Side-chain substitutions in a minibinder for a CENP-V/GFA domain-containing protein

The target, a CENP-V/GFA domain-containing protein from Alphaproteobacteria: MELNGGCLCGRIRFNVTSEPRVHYCHCDMCRRATGSAFAVLAWVPSPDLTWIDATPAYRRSSPIAQRGFCPACGSPLSLAYDVSPGEIALHVGTFDDPARLEPRYNYGSGQRLGWVCCGVDLPHRETEERW

The starting 94-residue minibinder: HNHNHNHELARTPAGRAQLERLKEGFRAVLEAMYAAELENTPAAKHQLKNLKEDKKMVYNMILQYMPEEEAKAFKKREMAEVRKEVEAEWAARN

The binder's second helix lies along target Pro63, Ile64, Val83 and Pro85, a largely nonpolar surface. Its third helix shares that surface and reaches target Met29, Arg32, Ser62, Tyr81, Gln111, Glu126 and Thr127. All structures and binding effects here are computed predictions that experiments would have to confirm.

Problem: Round 1 changes Gln47 to Arg and Tyr65 to Phe in the binder's third helix. What follows?

Solution: Little change is expected, so the starting design remains the running best. Arg47 gives up a faint contact with target Ser61, while Phe65 gains one with target Trp131, for no net benefit.

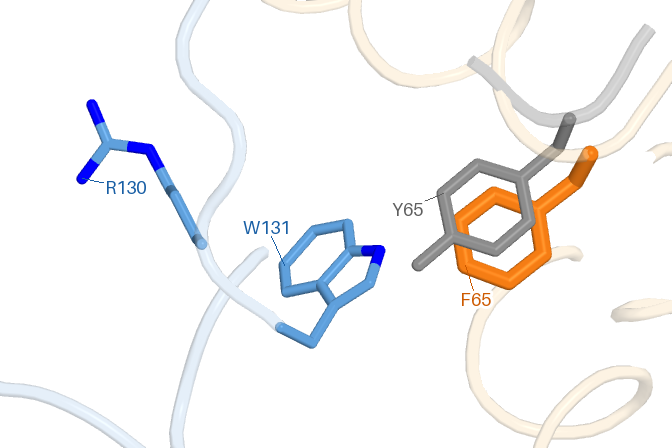
Tyr65 to Phe near target Arg130 and Trp131, with the old side chain gray, the new one orange and target residues blue. Only one of the repeated predictions is pictured each time, with dashes for its possible hydrogen bonds; a bond that most other predictions lack is treated as absent in the text.

Problem: Round 2 changes Glu53 to Phe and Asp54 to His, midway along the same helix. How does the binder fare?

Solution: The pair is expected to help and is carried forward. Glu53 contacts only target Gln111, with a hydrogen bond. Phe53 loses that bond but nestles among target Cys27, Met29, Tyr107, Gly108 and Gln111. His54 keeps the aspartate's hydrogen bond to target Ser62 and contact with Ile64, adding Met29 and Tyr81. Burying more surface probably helps, though neither substitution is isolated.

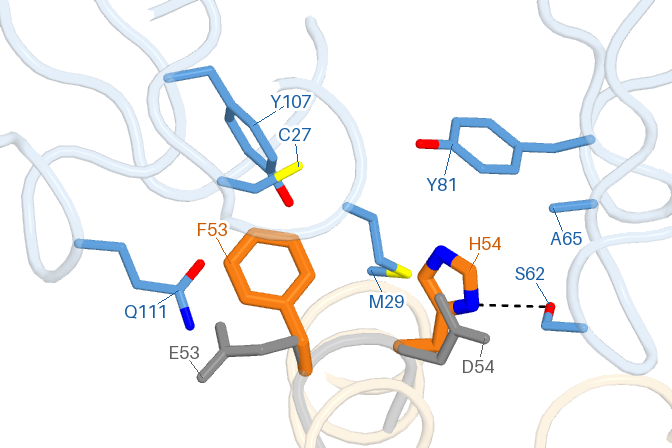
Glu53 to Phe and Asp54 to His, with target Met29, Ser62, Tyr81, Tyr107 and Gln111.

Problem: What comes of Leu22 to Ile, in the binder's second helix, in round 3?

Solution: The predicted effect is neutral, and Leu22 stays. Leucine rests against target Val83, whereas its isomer only grazes it, suggesting some tolerance here.

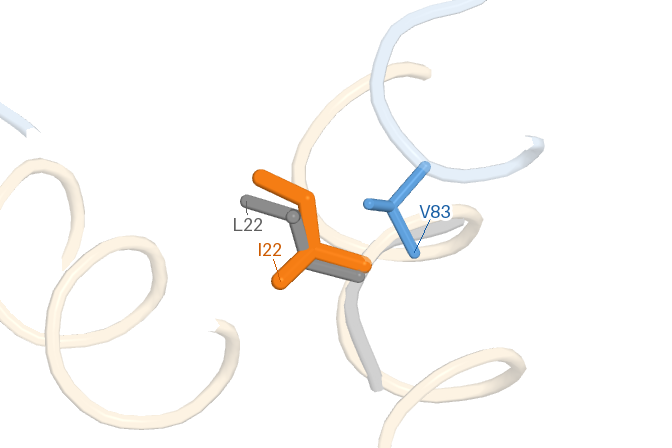
Leu22 to Ile beside target Val83.

Problem: Round 4 combines Gly25 to Ala, in the second helix, with Phe53 to Ser and His54 to Asp. What is the effect?

Solution: This set is expected to hurt greatly and is dropped. Ser53 trades the ring's broad contact for a brush with target Gln111. Asp54 still bonds to target Ser62 but loses Met29 and Tyr81. Ala25, like glycine, only skims target Ile64 and Val83. Binder Val29 and Asn60 also lose packing against target Ile64 and Thr127, respectively. The smaller side chains at 53 and 54 are plausible causes, but Ala25 may contribute.

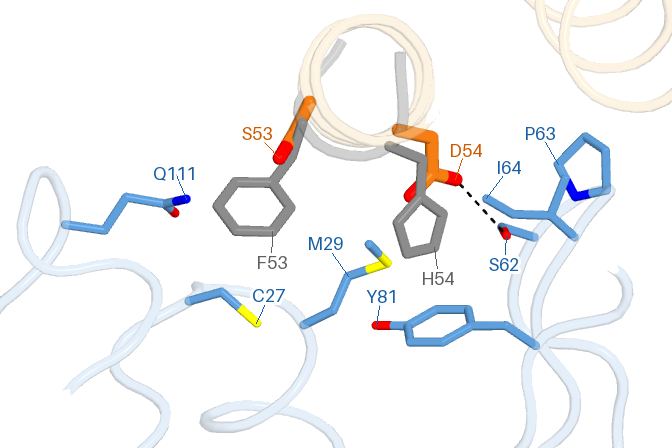
Phe53 to Ser and His54 to Asp, with target Cys27, Met29, Ser62, Tyr81 and Gln111.

Problem: How does His54 to Glu, alone in round 5, compare with the running best?

Solution: It is expected to help, and Glu54 is kept. Glutamate preserves the hydrogen bond to target Ser62 and the contacts with Met29 and Ile64, while losing Tyr81. Its flexible carboxylate may accept the bond more favorably, but the contacts alone do not explain the gain.

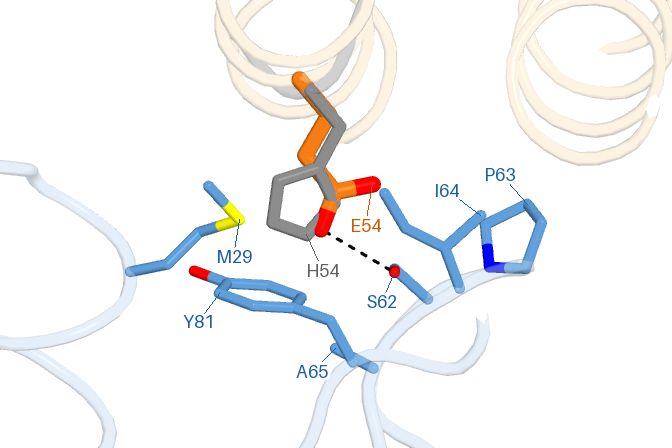
His54 to Glu among target Met29, Ser62, Ile64 and Tyr81.

Problem: Round 6 changes His46 to Gln, early in the third helix. What happens?

Solution: No real difference is expected, so His46 remains. Both side chains lie against target Arg32 and hydrogen-bond to it. Glutamine also bonds to target Asp28, perhaps gaining little because water competes for such bonds.

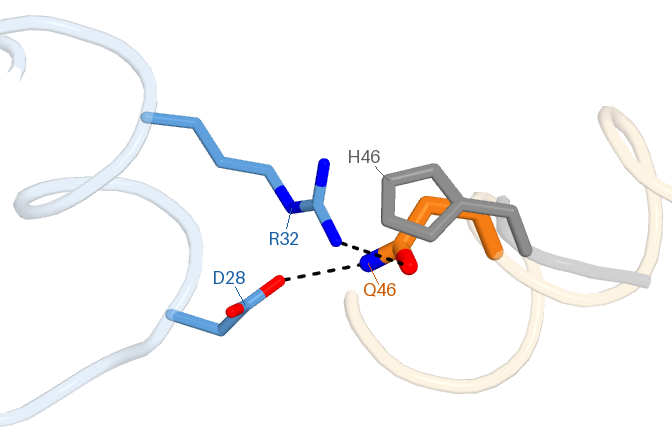
His46 to Gln beside target Asp28 and Arg32.

Problem: Round 7 pairs Ala28 to Glu, in the binder's second helix, with Phe53 to Ala. What results?

Solution: The pair is expected to hurt and is discarded. Glu28 only brushes target Pro63, as alanine does, along with Ile64. Ala53 holds none of the ring's contacts around target Met29 and Tyr107. That loss is the likelier cause, although the new charge is not tested separately.

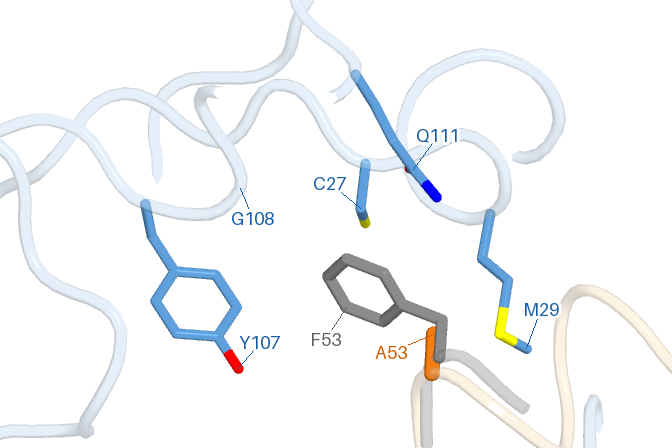
Phe53 to Ala, with target Cys27, Met29, Tyr107, Gly108 and Gln111.

Problem: What do His46 to Gln, Leu51 to His and Glu54 to His, all in the third helix, do in round 8?

Solution: Predicted binding stays about level, and none is kept. Gln46 again adds a bond to target Asp28, His51 meets target Pro63 as leucine does, and His54 regains target Tyr81. Since round 5 favors Glu54, the other substitutions may offset its removal.

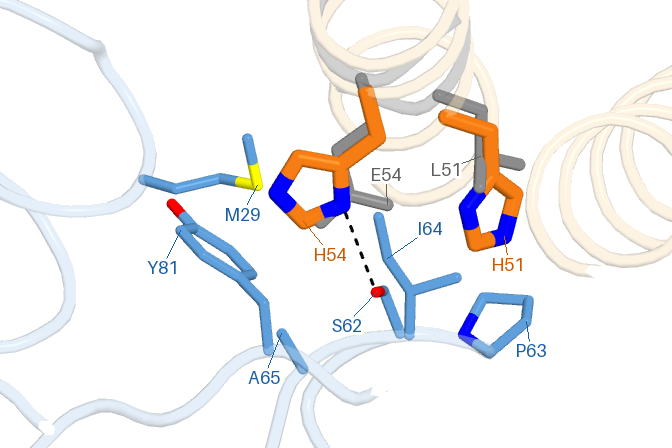
Leu51 to His and Glu54 to His, with target Met29, Ser62, Pro63 and Tyr81.

Problem: Round 9 changes Asn50 to Asp and Gln64 to Glu in the third helix. How does this compare?

Solution: It is expected neither to help nor to hurt, so the running best stands. Asp50 retains contact with target Met29 but brings a negative charge near target Asp28. Binder Gln64 skims target Thr127 through Arg130, and Glu64 skims only Glu128. Both acids seem tolerated.

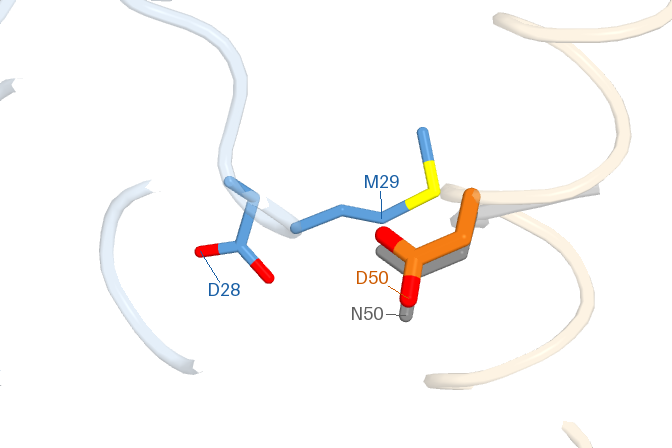
Asn50 to Asp beside target Asp28 and Met29.

Problem: Round 10 repeats Asn50 to Asp and Gln64 to Glu, adding His1 to Asn in the binder's opening loop. What now?

Solution: Again little change is expected, and nothing is adopted. Asn1 loses a slight touch on target Thr127, Asp50 sits as in round 9, and Glu64 grazes target Glu128 and Arg130. Binder His46 gains a hydrogen bond to target Asp28, without evident benefit.

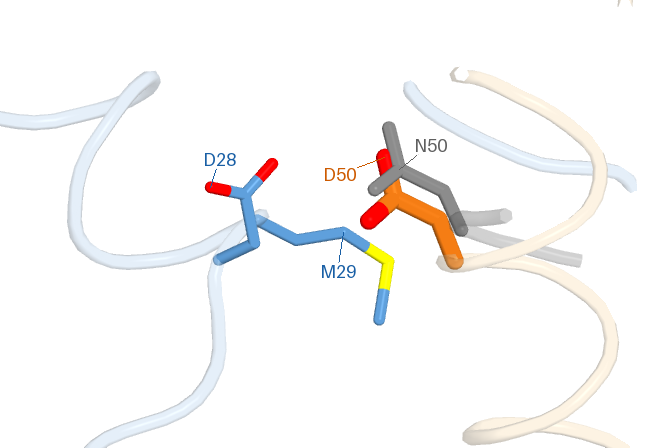
Asn50 to Asp, with target Asp28 and Met29.

Problem: In round 11, what follows from Asn50 to Phe with Gln64 to Arg?

Solution: The prediction is about even, leaving the running best in place. Phe50 extends the contact with target Met29 to Asp28 and Arg32, while Arg64 finds no lasting partner. Binder Lys49 comes near the likewise positive target Arg32, and binder Lys56 loses its salt bridge to target Glu126. Gains and losses may cancel.

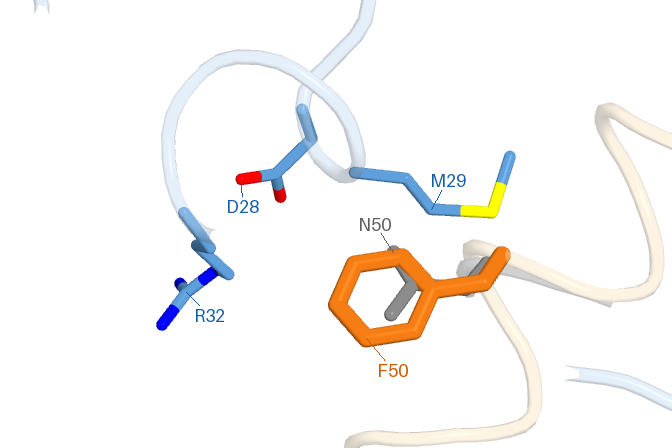
Asn50 to Phe near target Asp28, Met29 and Arg32.

Problem: Round 12 combines binder Ala28 to Ile, His46 to Gln and Asn50 to Asp. What is the outcome?

Solution: Together they are expected to help, and all three enter the running best. Ile28 settles against target Pro63, which alanine hardly reaches, while binder Ala32 loses that contact. Gln46 bonds to target Asp28 as well as Arg32, and Asp50 stays on target Met29, close to the like-charged Asp28. Gln46 and Asp50 appear in earlier neutral rounds, so isoleucine's nonpolar fit against proline is an attractive explanation, but it is never tested alone.

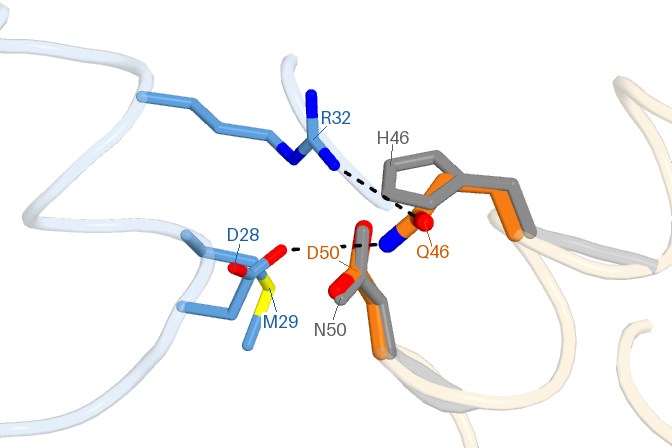
His46 to Gln and Asn50 to Asp, with target Asp28, Met29 and Arg32.

Problem: Round 13 changes Gln18 to Thr, in the second helix, and Gln64 to Asn. How does the design respond?

Solution: Hardly any effect is expected, and both glutamines stay. In the running best, Gln18 and Gln64 hydrogen-bond to the backbone of target Val83 and Glu128, respectively. The shorter Thr18 has no stable contact, and Asn64 just brushes target Thr127, so these bonds appear dispensable.

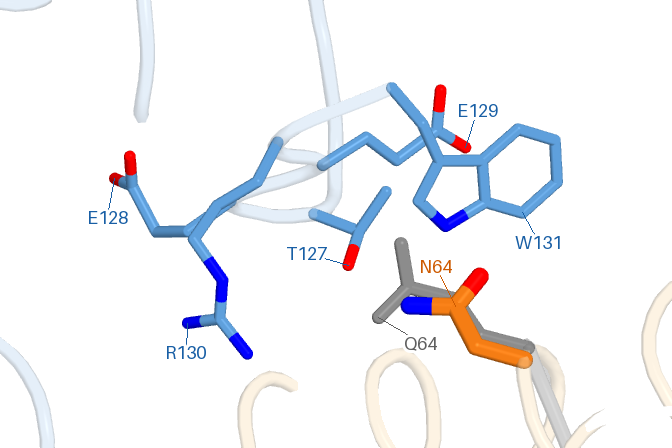
Gln64 to Asn beside target Thr127 through Trp131.

Problem: What does Gln64 to Lys do by itself in round 14?

Solution: Predicted binding is much the same, and Gln64 is retained. Lysine replaces the backbone bond with glancing contacts to target Thr127 and Glu128, further evidence that this position contributes little.

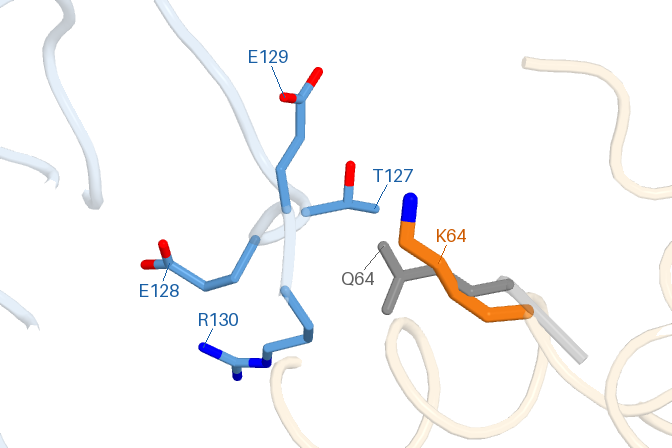
Gln64 to Lys beside target Thr127 through Arg130.

Problem: Round 15 pairs Gly25 to Val with Glu54 to Ile. What happens?

Solution: These substitutions are expected to hurt severely and are rejected. Ile54 still meets target Met29 and Ile64 but cannot hydrogen-bond to Ser62. Val25 presses on target Val83, while binder Arg21 and Val29 lose target Pro85 and Ile64, respectively. Binder Asn60 shifts its hydrogen bond from target Glu126 to Thr127, which binder Phe53 and Lys56 now also touch. Both the missing serine bond and crowding at position 25 may contribute.

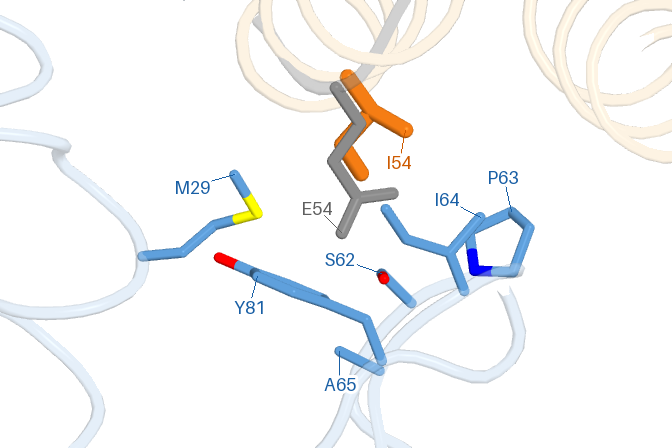
Glu54 to Ile among target Met29, Ser62, Ile64 and Tyr81.

Problem: Round 16 changes only Gly25 to Tyr. What is the result?

Solution: Tyrosine is expected to hurt, so Gly25 stays. Where glycine scarcely meets the target, the ring lies against target Ile64, Asp82 and Val83, yet binder Arg21 again loses target Pro85. Bulk here probably keeps the second helix from seating closely.

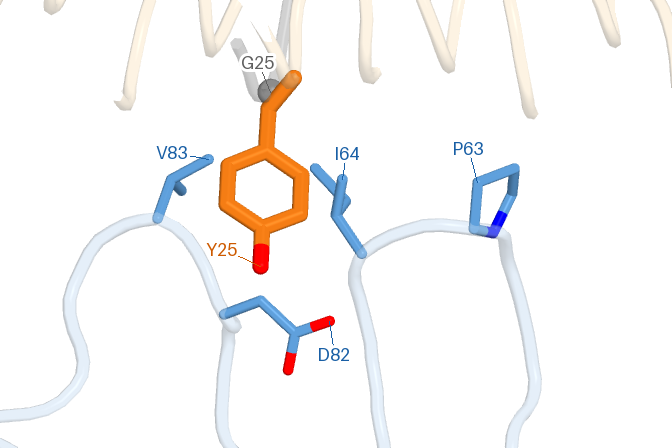
Gly25 to Tyr near target Pro63, Ile64, Asp82 and Val83.

The overall best design, from round 12, is: HNHNHNHELARTPAGRAQLERLKEGFRIVLEAMYAAELENTPAAKQQLKDLKFEKKMVYNMILQYMPEEEAKAFKKREMAEVRKEVEAEWAARN

It carries Ala28 to Ile, His46 to Gln, Asn50 to Asp, Glu53 to Phe and Asp54 to Glu. Together these are expected to help greatly relative to the start, and the interface is modelled with confidence.

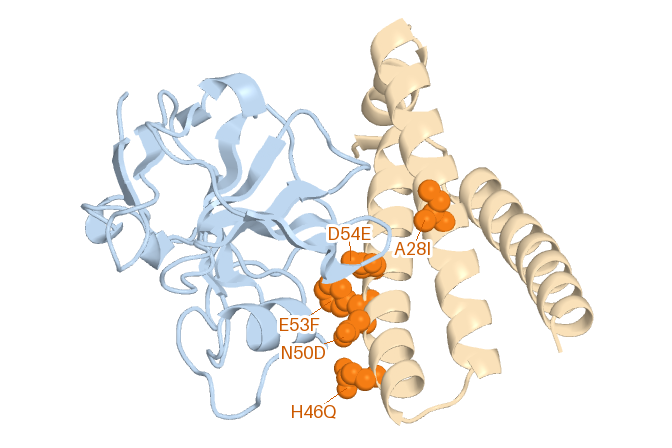
The final complex, with the target pale blue, the binder pale orange and side chains that differ from the start as orange spheres.

The predictions favor an interface built around binder positions 53 and 54: an aromatic ring at 53 among target Cys27, Met29 and Tyr107, and a long hydrogen-bonding side chain at 54, preferably glutamate, for target Ser62. Along the second helix they favor glycine at 25, with nonpolar Ile28 and Val29 against target Pro63 and Ile64, and Arg21 against target Pro85. Polar Gln46 suits target Asp28 and Arg32, though it is neutral alone, and binder positions 50 and 64 tolerate varied chemistry. The predictions argue against bulk at 25 and, on the evidence of combined substitutions, against a small side chain at 53 or a purely nonpolar one at 54.